Substitutions in a nanobody designed against a Macrococcus phage tail protein

The target is a phage tail protein from Macrococcus, or possibly one domain of it.

Target sequence: MAKQIELTVDYEKGTKKVFKMKVLTGLHTMRAMRLGAKLEKLNDSKDKEAVLSEIDLIEELLDLITDAYKEQFTKDEMLEGISQSDFYDVLQEQLAMIAAPDIQSKDTKDFLEKKKN

Starting nanobody, numbered sequentially along the chain: QVQLVESGGGLVQAGGSLRLSCAASRRTYGPYNMAWFRQAPGKEREFVAKISPSGRSTTYGDSVKGRFTISRDKGKNTVYLQMDSLKPEDTAVYYCAAGSWINFGVGEEYFSYWGQGTQVTVSS

Backbone model:
Amino acid sequence: MAKQIELTVDYEKGTKKVFKMKVLTGLHTMRAMRLGAKLEKLNDSKDKEAVLSEIDLIEELLDLITDAYKEQFTKDEMLEGISQSDFYDVLQEQLAMIAAPDIQSKDTKDFLEKKKN
Amino acid sequence: QVQLVESGGGLVQAGGSLRLSCAASRRTYGPYNMAWFRQAPGKEREFVAKISPSGRSTTYGDSVKGRFTISRDKGKNTVYLQMDSLKPEDTAVYYCAAGSWINFGVGEEYFSYWGQGTQVTVSS
């Protein structure tokens, strides 16, 4: 899959725009893997402190995503451009794109669907 | 805590169809991947299908691809498994499972919550 995001940029008209990630580095990969691990660790808690911690980690993820796109859009523009129902799917997809090797092929698709590690 | 309850299991003839349902706890919208696994007697638990929180991404085990369809209603805590062209080797206890939205994998270790299972028996 191409490393990109589609955002609604005009809510009234439903206009959408596709943005492409810029060149990623090992730092992006490390940040993505660390964030993924932290978020997985919190998934079983329902107390108020765990929910607030998840929000903080999601804010870090939004920072990572906007960095990966070299500020082609702000965090607010990204949040406004994603439907409420797709929110978690989009975040997970973006995190996976940042963490995965920069390969746009069948192997990349298989890698993302067969993560057994 | 998420509690999962499967329903819709039963006896069906080979070539037939069956639809399983999995009701999740009282959360109206959760950030969980939902999955179906199955276990035949004497065998290890096998991944069947996974669906993302919004339902836009699905993954299938090779043995069921093209015959089974996982789905969920947006904003509801119910996930479904439509099983078509059933074969005797599909006979198993089917388990609903839930795991963090952040996980990419299909292994059992990526799912923290499990239902009690529902029996599906496919007769020849």
């Amino acid at each position: 899959m191409a490393k990109q995001i589609e955002l609604t940029v005009d809510y009234e008209k439903g206009t959408k725009k596709v943005f492409k990630m810029k060149v990623l580095t090992g730092l992006h990969t490390m940040r993505a893997m660390r964030l993924g691990a932290k978020l997985e660790k919190l998934n079983d808690s329902k107390d108020k402190e765990a929910v607030l911690s998840e929000i903080d980690l999601i804010e870090e993820l939004l920072d990572l995503i906007t960095d990966a796109y070299k500020e082609q859009f702000t965090k607010d523009e990204m949040l406004e451009g994603i439907s409420q129902s797709d929110f978690y799917d989009v975040l997970q997809e973006q995190l996976a794109m940042i963490a995965a090797p920069d390969i746009q092929s069948k192997d990349t698709k298989d890698f993302l669907e067969k993560k057994k590690n | 805590q998420v509690q999962l309850v499967e329903s819709g299991g039963g006896l069906v003839q080979a070539g037939g169809s069956l639809r399983l349902s999995c009701a999740a706890s009282r959360r109206t919208y959760g950030p969980y991947n939902m999955a179906w696994f199955r276990q035949a007697p004497g065998k290890e638990r096998e991944f069947v299908a996974k669906i993302s929180p919004s339902g836009r991404s699905t993954t299938y085990g090779d043995s069921v691809k093209g015959r089974f369809t996982i789905s969920r209603d947006k904003g509801k805590n119910t996930v479904y498994l439509q099983m078509d062209s059933l074969k005797p080797e599909d006979t198993a206890v089917y388990y609903c499972a839930a795991g963090s939205w952040i996980n990419f994998g299909v292994g059992e270790e990526y799912f923290s919550y499990w239902g009690q299972g529902t029996q599906v028996t496919v007769s020849s």

None of these binders has been made or tested, and all structures and outcomes are computational predictions.

Trial 1. The starting design, which serves as the first lead, receives S57G in CDR2 and I102N in CDR3. The variant comes out far behind in the prediction, and no reliable binding pose emerges. In the lead, binder S57 only grazes target D89, whereas I102 rests against target L39, E40 and L95. Placing a polar amide between those leucines is the likelier cause, although glycine could also loosen CDR2.

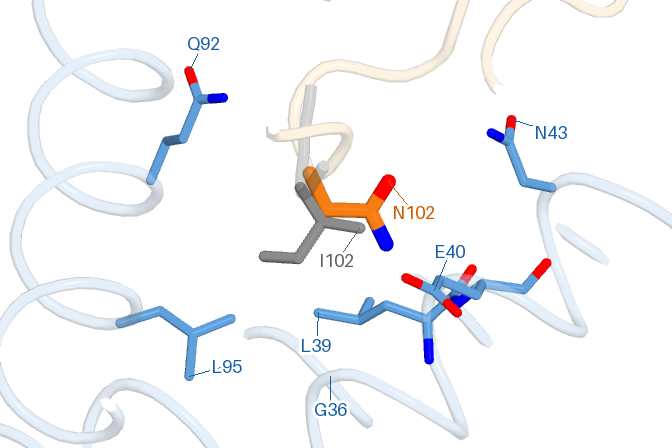
Close-up of I102N beside target L39, E40 and L95, with the old side chain in gray, the new one in orange and target residues in blue. Here and below, any dashes link polar atoms that lie close in one sampled model; only those that persist from model to model count as bonds in the text.

Trial 2. R56W in CDR2 is combined with Y113R in CDR3. The pair is predicted to be very harmful, leaving the nanobody's placement uncertain. In the lead, R56 forms salt bridges with target D86 and E93 and lies against D89, while Y113 touches target D44. Tryptophan brings no positive charge to the acidic cluster, which may account for the loss. Arginine could in principle pair with D44, but its own effect cannot be separated here.

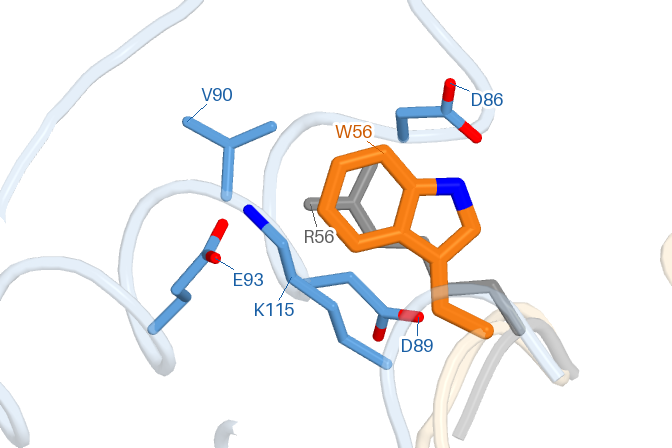
Close-up of R56W with target D86, D89, V90 and E93.

Trial 3. R56S is paired with N103Y in CDR3. This variant ranks worse than the current lead and has no dependable pose. Serine is short and neutral, so it cannot reproduce the salt bridges of R56. Tyrosine, meanwhile, puts a large ring where the compact N103 meets target E40. Either substitution could contribute.

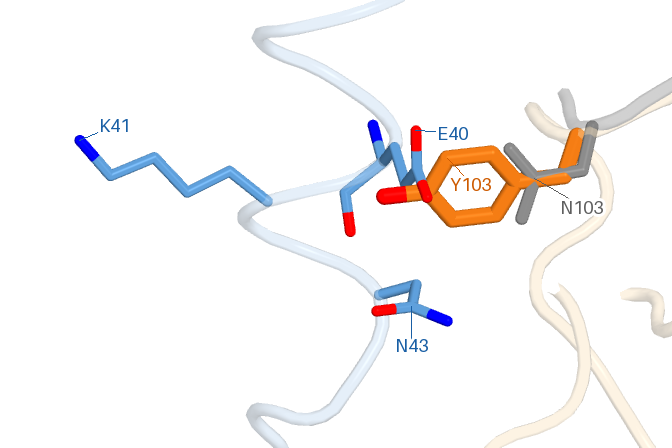
Close-up of N103Y near target E40, K41 and N43, with the variant laid onto the earlier design's pose.

Trial 4. With R27P in CDR1 and R56L in CDR2, the modelled interface deteriorates sharply, and the complex can no longer be placed with confidence. Binder R27 has no consistent contact with the target, though proline could alter its loop. Leucine at position 56 offers only hydrocarbon to target D86 and E93. Aromatic, small polar and aliphatic replacements have now all appeared in variants that fall behind, suggesting that the charge of R56 matters, but each has come with another substitution.

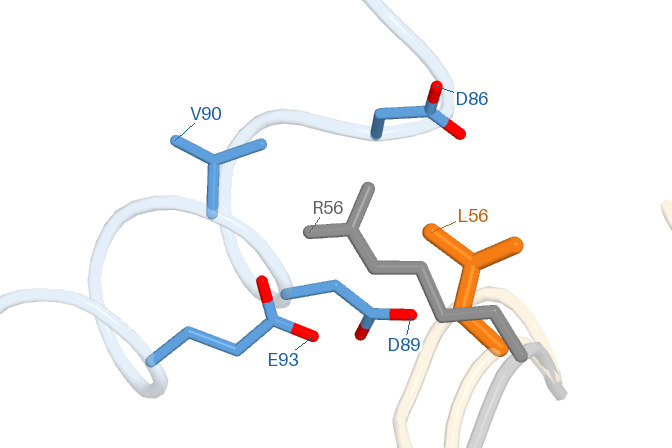
Close-up of R56L with target D86, D89, V90 and E93.

Trial 5. F104L is made alone in CDR3. It is predicted to be harmless but brings no clear gain, so the current lead stays. The phenylalanine contacts target Q92, A96 and K115, and leucine retains only Q92. The pose shifts, with binder Y110 leaving target K116 and binder Q1 reaching target K46. The aromatic ring and these contacts near the target's C-terminus therefore appear dispensable.

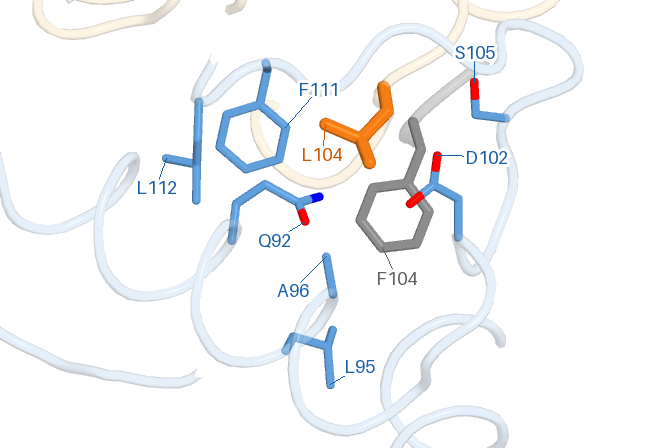
Close-up of F104L with target Q92, L95, A96 and F111.

Trial 6. P53N in CDR2 accompanies W101F in CDR3. The design ranks far worse, without a trustworthy pose. Binder P53 only brushes target Y88 and D89. W101, by contrast, sits among target L39, Y88, L91 and Q92 and hydrogen-bonds to E54. Phenylalanine is smaller and lacks the indole NH, so it probably serves this site less well. Removing the proline may also change the shape of CDR2.

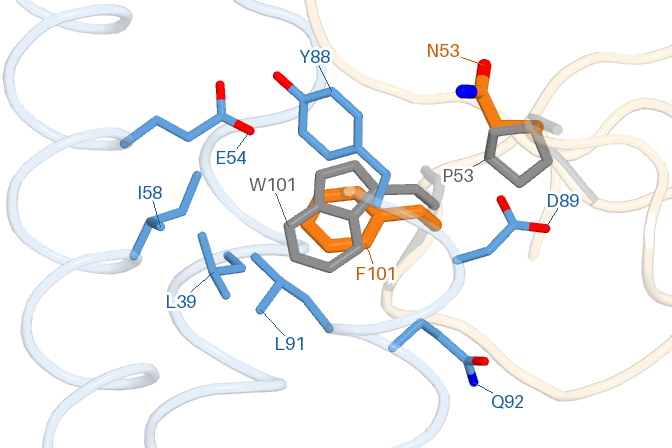
Close-up of W101F and P53N with target L39, E54, Y88, D89, L91 and Q92, the variant being laid onto the earlier design's pose.

Trial 7. S54L in CDR2 and Y113W in CDR3 are introduced together. They come out far behind in the prediction, which settles on no credible arrangement. In the lead, S54 hydrogen-bonds to target D89 through both its side chain and its backbone. Leucine cannot make the side-chain bond and would put a nonpolar group beside a carboxylate. The bulkier ring at position 113, next to target D44, may add to the loss.

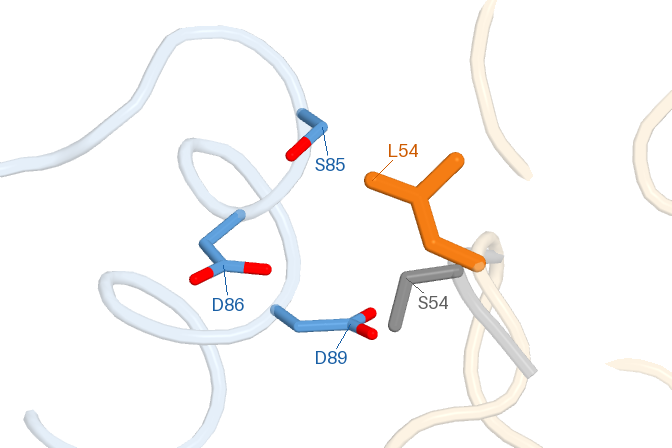
Close-up of S54L with target S85, D86 and D89.

Trial 8. P31K is made alone in CDR1 and is predicted to be helpful. The proline touches target Y88. Lysine preserves that contact and adds a salt bridge to target E54, while binder S54 gains a hydrogen bond to target D86. A long, positively charged side chain plausibly suits this spot because its hydrocarbon stem can lie along the ring while its tip reaches the acid. This variant becomes the current lead.

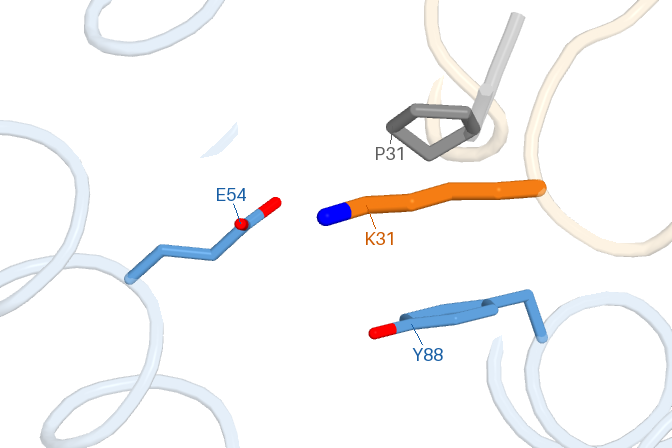
Close-up of P31K with target E54 and Y88.

Trial 9. Y29I in CDR1 and W101F are applied to the new lead, and the modelled interface deteriorates. Binder Y29 touches target S85, but isoleucine makes no lasting contact. At position 101, phenylalanine stays against target Y88 and L91 and makes a backbone hydrogen bond to Q92. However, it loses the tryptophan's contacts with L39 and I58 and its hydrogen bond to E54.

The pose shifts, and binder S54 loses its bond to target D86. Binder N33, P53 and I102 gain contacts with target Q92, Y88 and G36, respectively, which apparently do not compensate. The smaller ring at position 101 is a plausible cause, though Y29I may contribute.

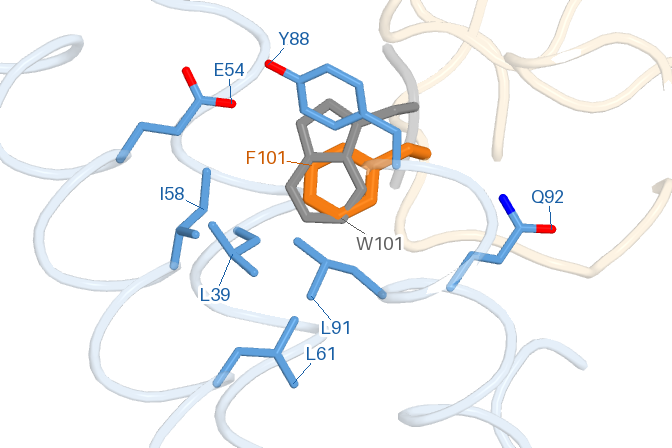
Close-up of W101F with target L39, E54, I58, Y88, L91 and Q92.

Trial 10. The next variant carries S54Q and W101D. It ranks far worse than the current lead, and its pose is unresolved. Glutamine replaces a serine that hydrogen-bonds to target D86 and D89, but remains able to form such bonds. Aspartate is the more drastic change, since it would put a small, negative side chain among target L39, I58, Y88 and L91, close to the like-charged E54. Chemistry points to W101D, although the trial does not isolate it.

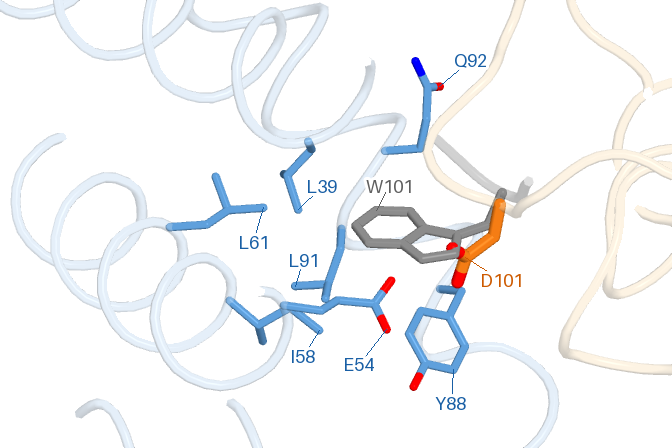
Close-up of W101D with target L39, E54, I58, Y88 and L91, the variant being laid onto the earlier design's pose.

Trial 11. R56S, this time alone, is predicted to be harmful. Serine forms a hydrogen bond with target D89, but the salt bridges to D86 and E93 disappear. The result shows that losing this arginine is enough to set the design back. It also supports the inference from trials 2 to 4 that the acidic cluster favors a long, positively charged partner.

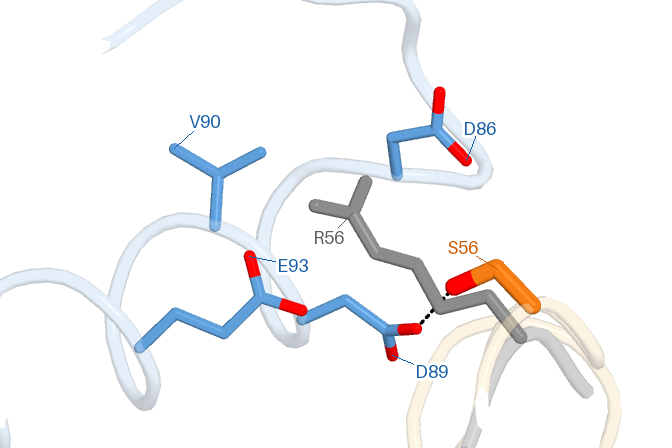
Close-up of R56S with target D86, D89, V90 and E93.

Trial 12. S57W in CDR2 is combined with W101Y. The variant comes out far behind in the prediction and yields no reliable complex. In the current lead, S57 hydrogen-bonds to target K109, and tryptophan would replace its small hydroxyl with a bulky ring. Tyrosine at position 101 is aromatic and can donate a hydrogen bond, but its shape and donor position differ from those of an indole. It may be unable to fill the hydrophobic site and reach target E54 at once.

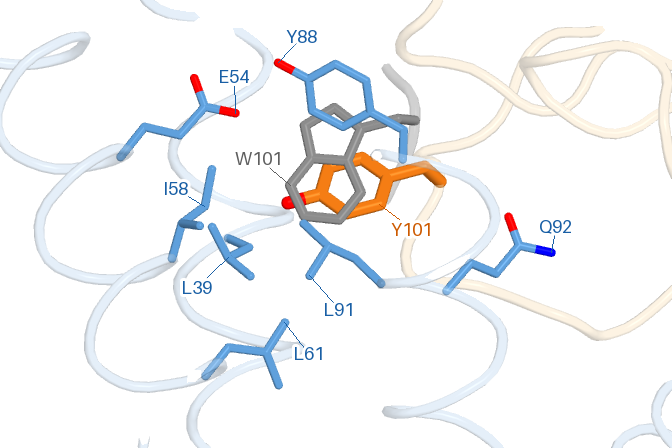
Close-up of W101Y with target L39, E54, I58, Y88, L91 and Q92.

Trial 13. With Y32H in CDR1 and S54Q in CDR2, the modelled interface improves. Binder Y32 has no stable target contact, whereas histidine hydrogen-bonds to target D44. Q54 exchanges the serine's side-chain bonds to target D86 and D89 for hydrogen bonds to the backbone of Q84, S85, F87, Y88 and D89. It also nestles against that segment and keeps its own backbone bond to D89. An amide, which both donates and accepts hydrogen bonds, suits exposed backbone where a loop enters a helix, as leucine could not.

The pose shifts, bringing the backbone of binder G55 and R56 into hydrogen bonds with target D89, and binder N33 into one with target Q92. Binder P53 loses touch with D89, as does the W101 side chain with Q92. Neither substitution can take sole credit, but the result strengthens the case against W101D in trial 10. Both are carried into the current lead.

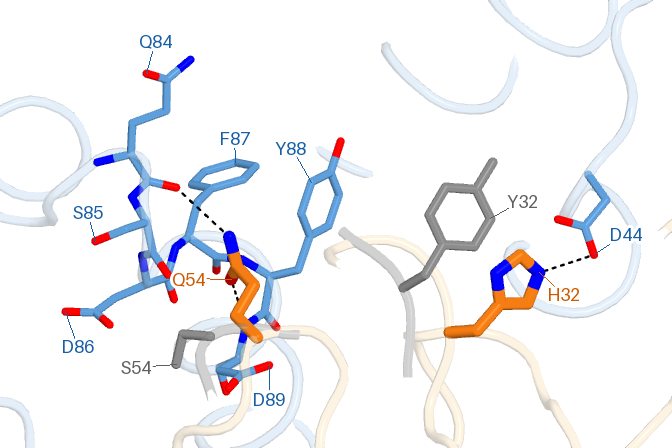
Close-up of S54Q and Y32H with target D44 and the segment from Q84 to D89.

Trial 14. S100H and F104S, both in CDR3, together rank better than the current lead. Binder S100 touches target N43, while the larger histidine lies against L39 and E40 and hydrogen-bonds to the L39 backbone. At position 104, serine gives up the phenylalanine's contacts with target L95, A96 and F111 and keeps only Q92. Since trial 5 suggests that this ring is expendable, the histidine may supply the gain, but it is not tried alone. The pair is carried forward.

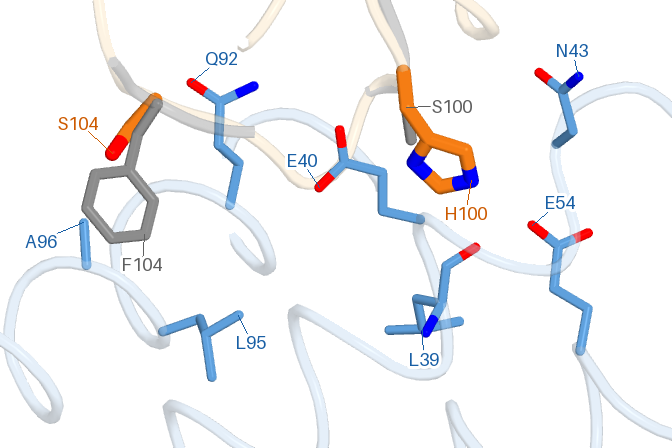
Close-up of F104S and S100H with target L39, E40, N43, Q92, L95 and A96.

Trial 15. N103Y and S104T are made side by side in CDR3. The combination is predicted to be very harmful. Tyrosine retains the asparagine's hydrogen bond to target E40 and its backbone bond to Q92, and also leans on E40. Threonine stays against target Q92 and adds a hydrogen bond to target Q104. Binder W101 loses target I58 but regains side-chain contact with Q92, and binder I102 reaches target G36. These contacts do not explain so large a drop. N103Y also appears in the unfavorable trial 3, but neither trial isolates it.

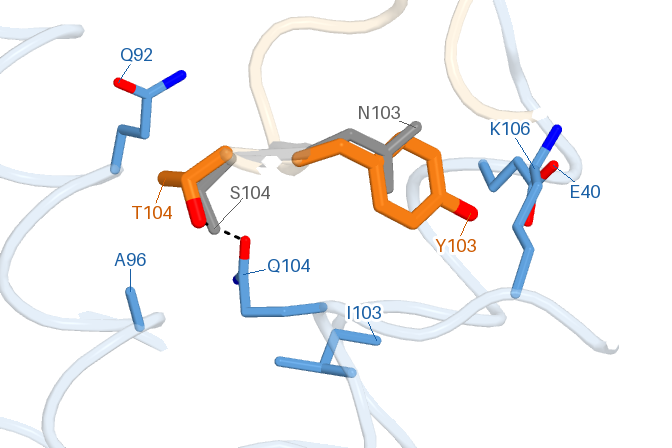
Close-up of N103Y and S104T with target E40, Q92, A96 and Q104, the old binder being laid onto the new pose.

The best design overall is that of trial 14, which carries P31K, Y32H, S54Q, S100H and F104S. It ranks far better than the starting nanobody, and its interface is predicted with confidence.

Final sequence: QVQLVESGGGLVQAGGSLRLSCAASRRTYGKHNMAWFRQAPGKEREFVAKISPQGRSTTYGDSVKGRFTISRDKGKNTVYLQMDSLKPEDTAVYYCAAGHWINSGVGEEYFSYWGQGTQVTVSS

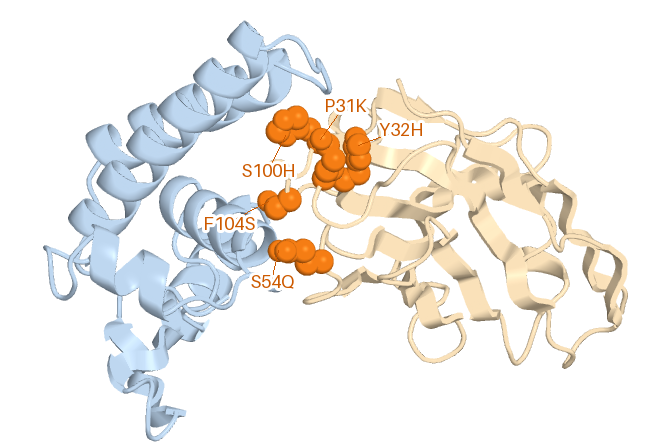
The whole final complex, with the target in pale blue, the binder in pale orange and the side chains that differ from the start as orange spheres.

The predictions favor a binder that engages both a hydrophobic site and the acidic surface around it. Tryptophan at binder position 101 lies against target I58, Y88 and L91 and hydrogen-bonds to E54, while isoleucine at 102 covers L39 and L95. In CDR2, arginine at 56 pairs with target D86 and E93, serine at 52 and the loop backbone bond to D89, and glutamine at 54 engages the backbone from Q84 to D89.

Polar side chains complete the modelled interface, with binder H32 and Y113 at target D44, N33 at Q92, H100 at L39 and E40, and N103 at E40. Lysine at binder position 31 is favored over proline, although its salt bridge is not among the final design's contacts. Position 104 does not appear to need a large side chain. Binder R26 lies near the like-charged target K46, a possible weakness that remains unexplored.

The predictions argue most directly against removing the positive charge at binder position 56. They also disfavor replacing W101, since every variant that does so falls behind, though always alongside another substitution. More tentatively, they discourage leucine at 54, asparagine at 102 and tyrosine at 103.